Side-chain changes in a nanobody against a Pseudomonas DUF3757 protein

The target was a DUF3757 domain-containing protein from Pseudomonas.

Target sequence: MTMEIKKVSAGIIAMLAVVGNAYATTMTCPAVASISQTKEGSGYAYVASAPDAKRWVGENPMAADDDLKKVHFKMASIQKEFVACDYEGKDDAAVRMSLKVMAKPVGKAWTGSICKNVSESVCTFE

Starting nanobody, numbered sequentially rather than by an antibody scheme: DVQLVESGGGLVQPGGSLRLSCAASESIFDIQAIAWYRQGPGEQRELVAVIISPSKTKYADSVKGRFTISRDNAKNMVYLLMSNLRPEDTAVYYCNRSVNGPWGQGTQVTVSS

In silico complex, binder last:
């Protein structure tokens, strides 16, 4: 009869603390289909989900009801404390979404802090 | 919280020019659109011009071709250059980053012969 050992402690090994200190989430601008709009004043406000319970936000006081149906992704821009995403289309439709985050460009599609592309999925950052 | 302060209004004759300034308490080109509105005597406030970063601009039909909205990133300023002014342009002018107040004091523009 050997011993008791223990059973265990099973929960202990679950070291949990995933210290994500060096782990960065790769992100892109929101797809147009993921952007929601709300009427505000003479225009619209825009929201989309972002990682870590953050949200992309935008507002255009001259926006029309159907601007989201007309725009397509045009470019991403990284500034000191935010990322901006620009969408443009016919009839002067334009949406800008921003996220307050310190980010770095990822991948070859960037020229400095600007990434112009037809697809937001190409303009990655972390 | 960004605060915006309007200035540069005054009295000018018809056909004259004036540049209004909108000074921000912190960076404005990293957020959203900034717009100029105006409210004439006995009138409702109306949208005049909007600049949507990086450089997209839109104007009310009544001022298109005469007014130019612009920004100076180094100074955190947005401007409204008004040319060929008419008596109908007489109003208090406001800048705002939102379609919902709060509104500042505005700056009075009076076009009178």
């Amino acid at each position: 009869m050997t011993m008791e050992i223990k059973k265990v402690s099973a929960g202990i090994i679950a070291m949990l603390a995933v210290v994500g200190n060096a782990y960065a989430t790769t992100m892109t601008c929101p797809a147009v289909a993921s952007i929601s709009q709300t009427k505000e004043g003479s225009g619209y406000a825009y929201v989309a989900s972002a990682p870590d319970a953050k949200r992309w936000v935008g507002e255009n006081p001259m926006a029309a009801d159907d601007d989201l149906k007309k725009v397509h992704f045009k470019m991403a821009s990284i500034q000191k404390e935010f990322v901006a995403c620009d969408y443009e289309g016919k009839d002067d439709a334009a949406v800008r979404m921003s996220l307050k985050v310190m980010a770095k460009p990822v991948g070859k599609a960037w020229t400095g802090s600007i990434c112009k592309n037809v697809s937001e999925s190409v303009c990655t950052f972390e | 919280d960004v605060q915006l302060v309007e200035s540069g209004g005054g009295l000018v004759q018809p056909g004259g020019s004036l540049r209004l300034s909108c000074a921000a308490s912190e960076s404005i080109f990293d957020i959203q659109a900034i717009a100029w509105y105006r409210q004439g005597p006995g009138e409702q406030r109306e949208l005049v011009a909007v600049i949507i970063s990086p450089s997209k601009t839109k104007y009310a039909d009544s001022v298109k071709g005469r007014f130019t909205i612009s920004r100076d990133n180094a100074k955190n300023m947005v401007y409204l250059l008004m040319s060929n002014l008419r008596p109908e342009d007489t109003a208090v002018y406001y800048c705002n980053r939102s379609v919902n107040g709060p509104w500042g004091q505005g700056t009075q523009v009076t076009v009178s012969s």

All structures and effects on binding were predictions from computer models of the interface, not measurements.

Trial 1 made the change D30G in CDR1, and predicted affinity increased. The aspartate had rested against target F82, whereas the glycine formed a backbone hydrogen bond to target S98, and binder F29 gained contact with target A84. Removing a charge from beside an aromatic ring may have let the loop settle. This design became the template, the best so far and the basis for further changes.

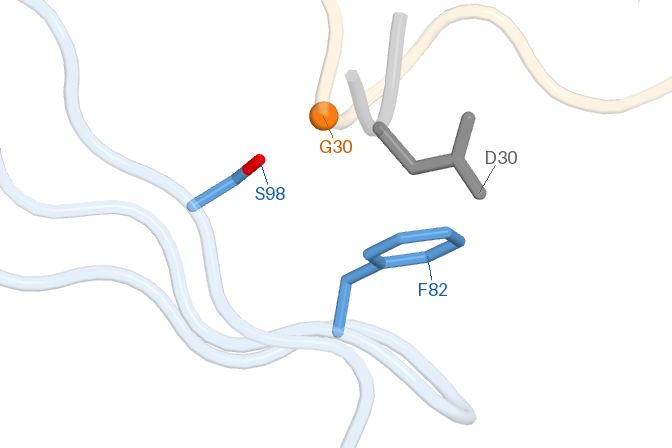
D30G near target F82 and S98, with the old side chain gray, the new residue orange and the target residues blue. These views use one predicted model apiece and draw its polar contacts as dashes; some don't hold up in repeat predictions, and the text doesn't count them.

Trial 2, I31F+P54H+R97D, left predicted affinity about the same. Binder positions 31 and 97 only grazed the target before and after. H54 gave up the proline's packing on target M75 and D86, and binder Q32 also lost contacts, so the contacts did not explain the even result. The template was kept.

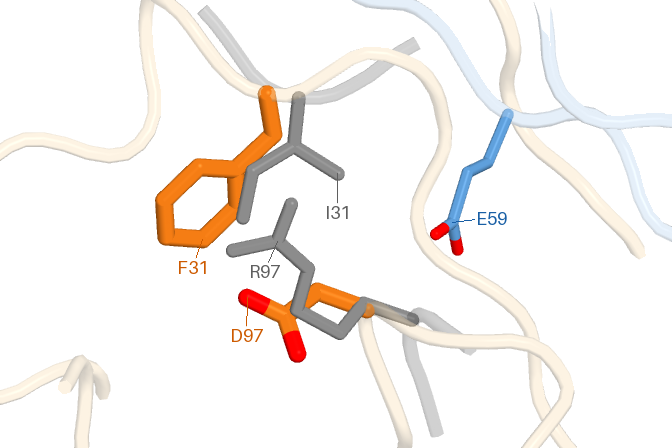
I31F and R97D, shown with target E59.

In trial 3, F29S+S53Y+R97I was disfavored by the calculation and dropped. In the template, F29 lay against target S77, Q79, F82 and A84, and binder S53 against target R96. The variant could not be placed reliably on the target, so loss of the ring and crowding by the tyrosine were only possible explanations.

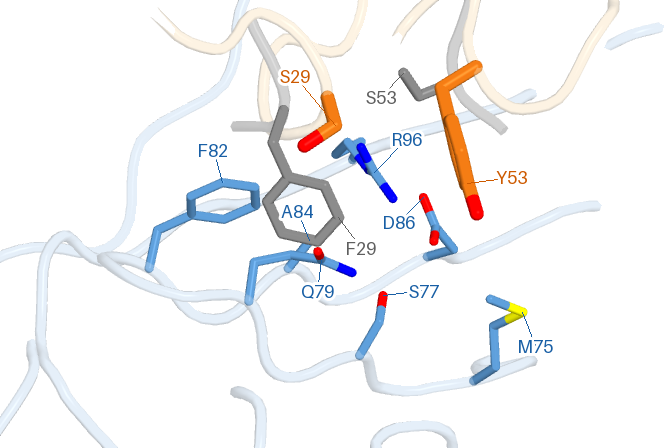
F29S and S53Y, with target residues including Q79, F82, A84 and R96.

Trial 4 introduced Q32G+A33S+K56R, which came out ahead in the prediction and became the template. G32 lost the glutamine's hydrogen bonds to the backbone of target E59 and A94, but S33 supplied one to E59. In CDR2, R56 kept the lysine's packing on target E88 and A94, adding a salt bridge to E88 and hydrogen bonds to the backbone of target G89 and A93. Arginine's broad guanidinium group can serve several acceptors at once, though its share of the gain was not isolated.

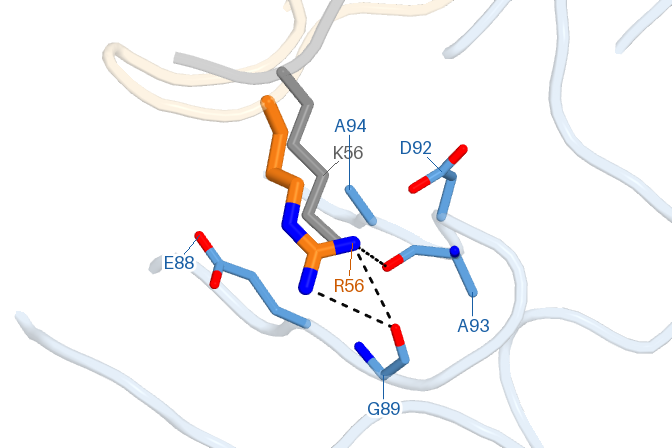
K56R among target E88, G89, D92, A93 and A94.

The predicted effect of Y59F+S98N in trial 5 was neutral, and the template stayed. Either ring at binder position 59 only brushed target M62, while binder N98 had marginal contact with target E40 and E59. These conservative changes apparently had little to gain or lose.

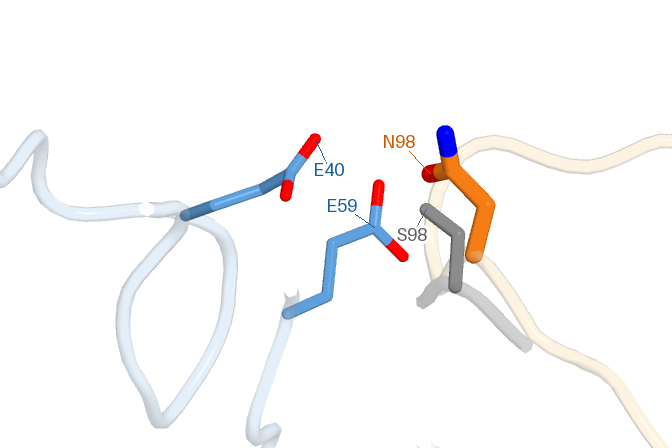
Binder S98N beside target E40 and E59.

Trial 6, S33A+R56K+K58Q, came out level in the prediction and was not kept. A33 lost the hydrogen bond to target E59, and K56 traded the arginine's polar contacts for a salt bridge to target D92. Q58 still lay against target M62, but its hydrogen bond moved from the backbone of M62 to that of D92. Since two changes from trial 4 were undone without evident cost, either Q32G had mattered there or the new contacts compensated.

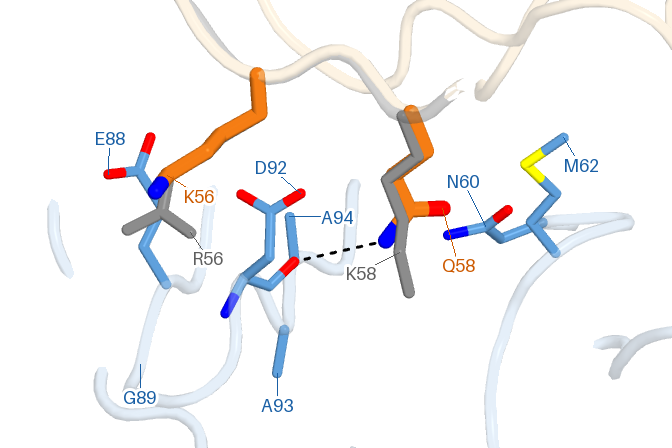
R56K and K58Q, with target residues including M62, E88, D92 and A94.

With F29S+R56K in trial 7, predicted affinity decreased, and the template stood. S29 hydrogen-bonded to target Q79 and R96 but lost the ring's broad contact with target S77, I78, Q79, F82 and A84. K56 retained packing alone, without a salt bridge. The serine's hydrogen bonds seemed too little to repay these combined losses.

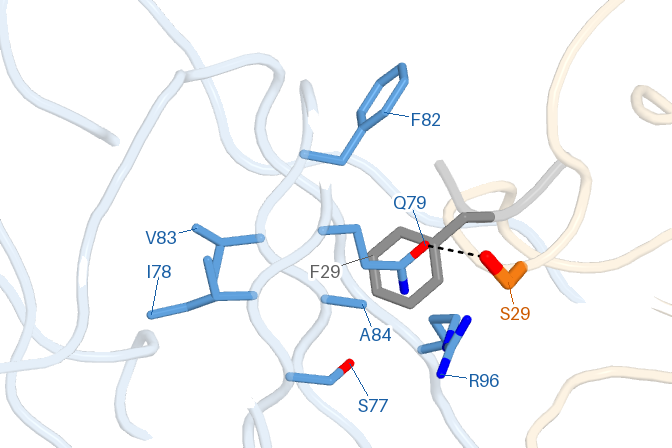
F29S against target S77, I78, Q79, F82 and A84.

Trial 8 tested I31L alone, and the calculation had no real preference, so I31 remained. The isoleucine had no lasting contact, and the leucine scarcely reached target R96. A new backbone hydrogen bond between binder S33 and target E59 brought no evident benefit.

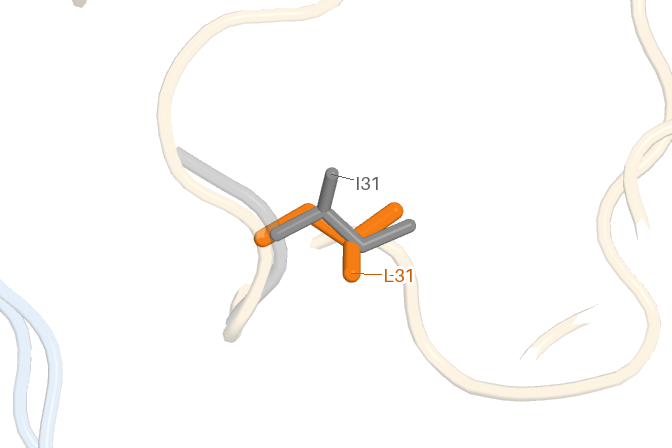
I31L, with no target residue near enough to be drawn.

In trial 9, the predicted effect of V50W+I52E+S98K was strongly negative, and it was discarded. Binder V50 had fitted against target P61 and M62, and binder I52 against target N60, A94 and V95. No dependable model of the new complex emerged. A bulky ring and a carboxylate plausibly suited this largely nonpolar surface poorly, although S98K could also have contributed.

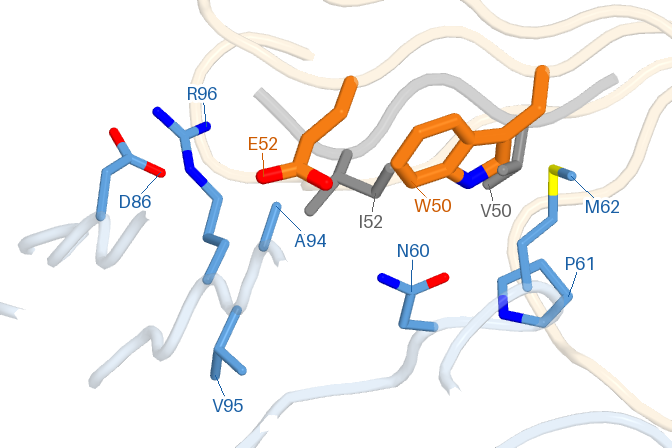
I52E and V50W, with target N60, P61, M62, A94 and V95.

Trial 10, I52H+K58H+Y59W, came out far behind in the prediction and was set aside. H52 still packed against the target and hydrogen-bonded to its backbone at V95 and R96. H58 bonded to the backbone of target D92 instead of M62, and W59 made no consistent contact. The contacts did not readily explain so large a drop, but burying a polar ring in place of isoleucine may have been costly.

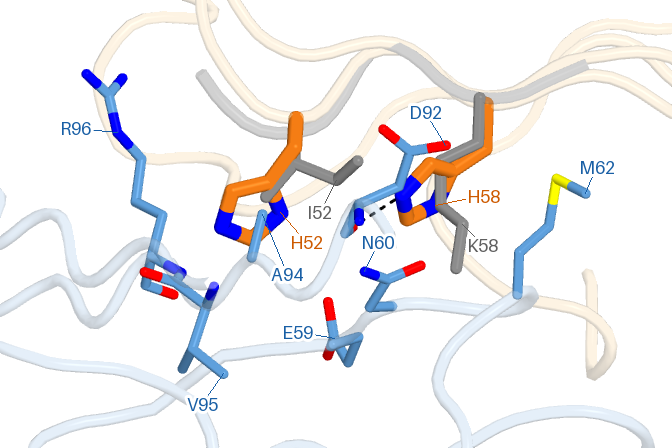
I52H and K58H near target M62, D92, V95 and R96.

Trial 11 combined F29S+S55R+R97S, and the calculation disfavored it. R55 replaced a hydrogen bond to target E88 with a salt bridge, and binder position 97 stayed peripheral. Of the phenylalanine's packing partners, S29 kept only target Q79. A third setback involving F29S suggested that the ring mattered, though it was never changed alone. The template was unchanged.

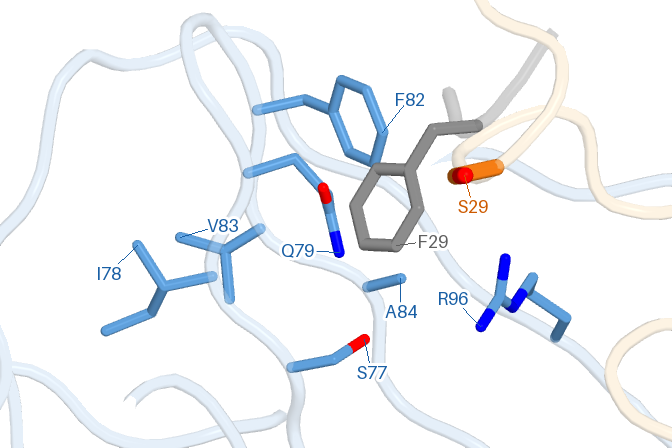
F29S, with target residues including Q79, F82, A84 and R96.

For S53T+N100R in trial 12, the predicted effect was positive, giving a new template. Binder S53 had hardly reached target D86 and E88, whereas T53 packed against both and hydrogen-bonded to E88. In CDR3, R100 turned a hydrogen bond with target E40 into a salt bridge. Both changes plausibly suited these acidic sites, outweighing the lost contact between binder F29 and target F82.

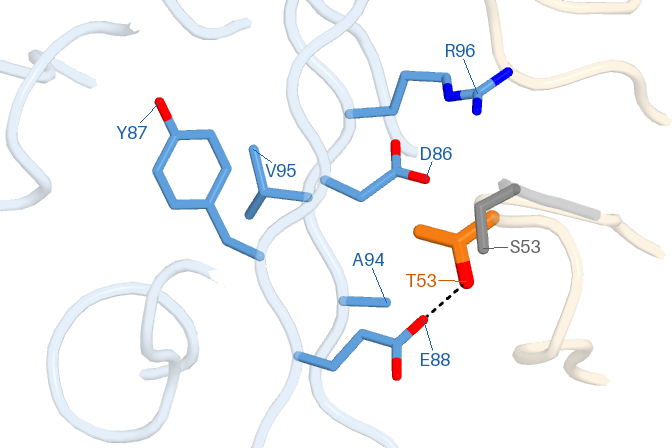
S53T beside target D86, Y87 and E88.

Predicted affinity decreased with G30E+I31Q+K58H in trial 13, so the template held. E30 put a carboxylate back against target F82, echoing the aspartate removed in trial 1, and Q31 placed a polar side chain on the same ring. H58 again lost the hydrogen bond to target M62 in favor of D92. Any of these could have contributed.

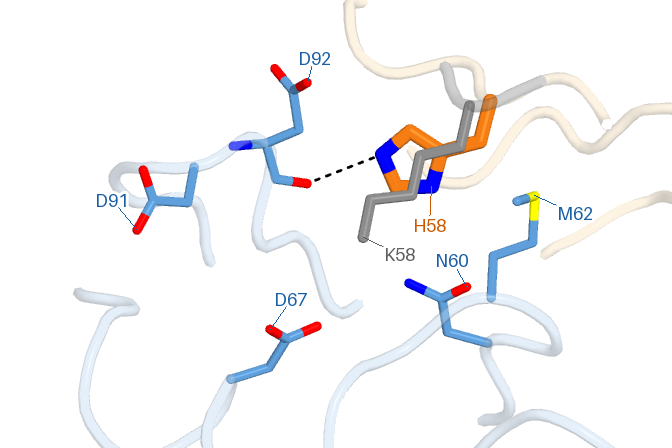
K58H among target N60, M62, D67, D91 and D92.

In trial 14, S33A+S98A+V99E was favored by the calculation and carried forward. A33 gave up its hydrogen bond to target E59, but A98 packed against that residue and E99 hydrogen-bonded to target S42. Binder R100 moved its salt bridge from target E40 to E59, and binder I31 gained packing on target S98 and K100. The benefit may have come from a reseating of CDR3 as a whole.

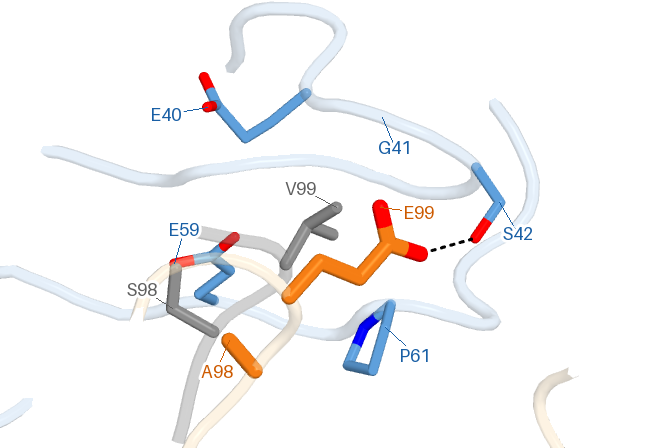
V99E and S98A, with target E40, G41, S42, E59 and P61.

Trial 15 brought I31G+K58R+Y59L, and predicted affinity increased, making this the template. R58 kept the lysine's contacts with target M62 and added a salt bridge to target D67 and hydrogen bonds to the backbone of target D91 and D92. G31 lost the isoleucine's packing but bonded through its backbone to target R96, while binder E26 gained contact with target Q79 and K80. L59 stayed marginal. The arginine's wider network was the likeliest source of the gain.

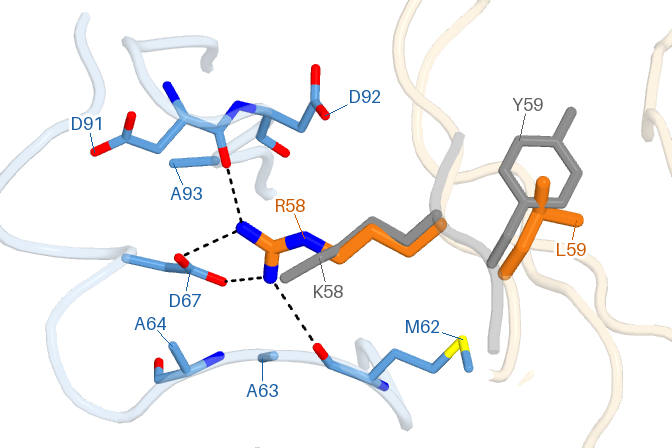
K58R and Y59L near target M62, D67, D91 and D92.

Trial 16, G31L+R58K, was strongly disfavored by the calculation and dropped. K58 lost the salt bridge to target D67 and the hydrogen bonds to target D91 and D92. L31 lost the backbone bond to target R96, and binder E26 let go of target Q79 and K80. Leucine at 31 had been tolerated in an earlier template, which pointed toward R58K without proving it responsible.

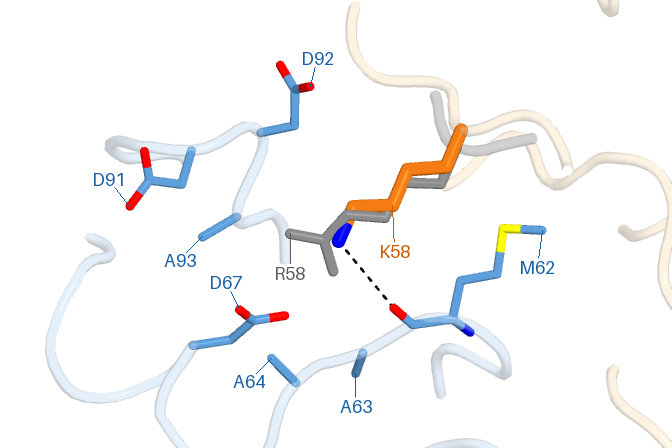
R58K, shown with target M62, D67, D91 and D92.

With I52D+T57D+L59P in trial 17, predicted affinity decreased sharply, and the template was retained. D52 formed hydrogen bonds to target N60 and R96 but lost packing on N60 and A94. Neither D57 nor P59 held any contact. As in trials 9 and 10, a more polar residue had replaced binder I52, suggesting a cost for stripping it of water. The proline might also have distorted the binder's strand.

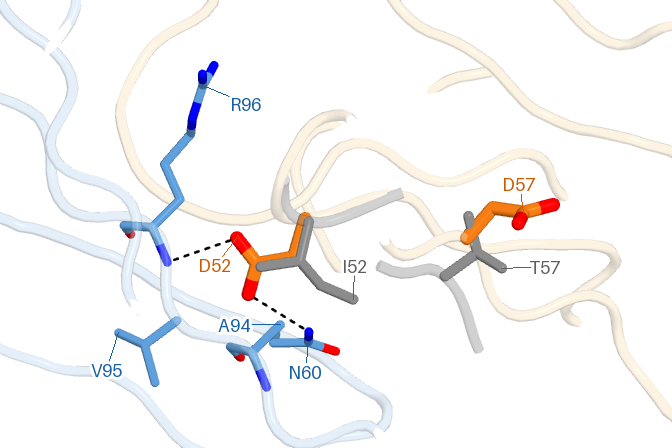
I52D and T57D, with target N60, A94, V95 and R96.

Trial 18, G31Y+G32W, came out about even in the prediction and was not adopted. Y31 lay against target V57, F82, S98 and K100, and W32 against target V57 and E59, while binder E26 lost its hold on target Q79 and K80. The gains and losses may have cancelled. That E26 could lose these contacts without a net penalty further implicated R58K in trial 16.

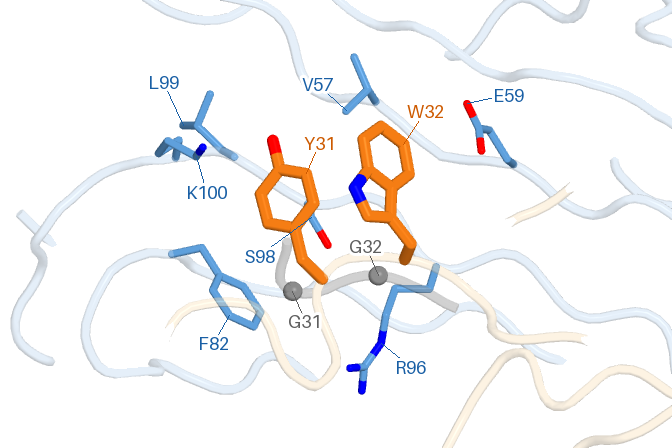
G31Y and G32W against target V57, E59, F82, S98 and K100.

The best design overall was the template from trial 15, carrying D30G+I31G+Q32G+S53T+K56R+K58R+Y59L+S98A+V99E+N100R. It came out far ahead of the starting nanobody in the prediction, and its interface was modelled with confidence.

Final sequence: DVQLVESGGGLVQPGGSLRLSCAASESIFGGGAIAWYRQGPGEQRELVAVIITPSRTRLADSVKGRFTISRDNAKNMVYLLMSNLRPEDTAVYYCNRAERGPWGQGTQVTVSS

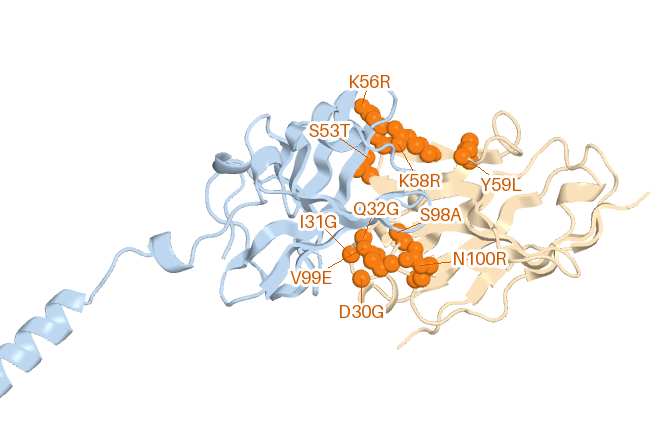
The whole final complex, with the target pale blue, the binder pale orange and side chains that differ from the start as orange spheres.

The predictions favored a binder with a nonpolar center: L47 and V50 on target P61 and M62, and I52 on target N60, A94, V95 and R96. Around it, they favored hydrogen-bond donors and positive charges facing the target's acids and backbone. The best-supported case was binder R58, reaching target D67 and the backbone of M62, D91 and D92. Binder T53, S55 and R56 gathered around target E88, although lysine at 56 was tolerated in one combination. In CDR3, A98 and E99 lay against target E59, and R100 paired with target E40 and E59 in the final model.

In CDR1, the predictions favored glycine at 30, the only gain traced to a single change, while positions 31 and 32 accepted either glycines or large aromatics. They disfavored combinations with a polar or charged residue at binder position 52, tryptophan at 50, an acid at 30, histidine at 58, or a return from arginine to lysine there. Every design with F29S also fell behind, although F29 was not among the main contacts of the final model. New hydrogen bonds were no assurance of higher predicted affinity when they came at the cost of a well-packed nonpolar side chain.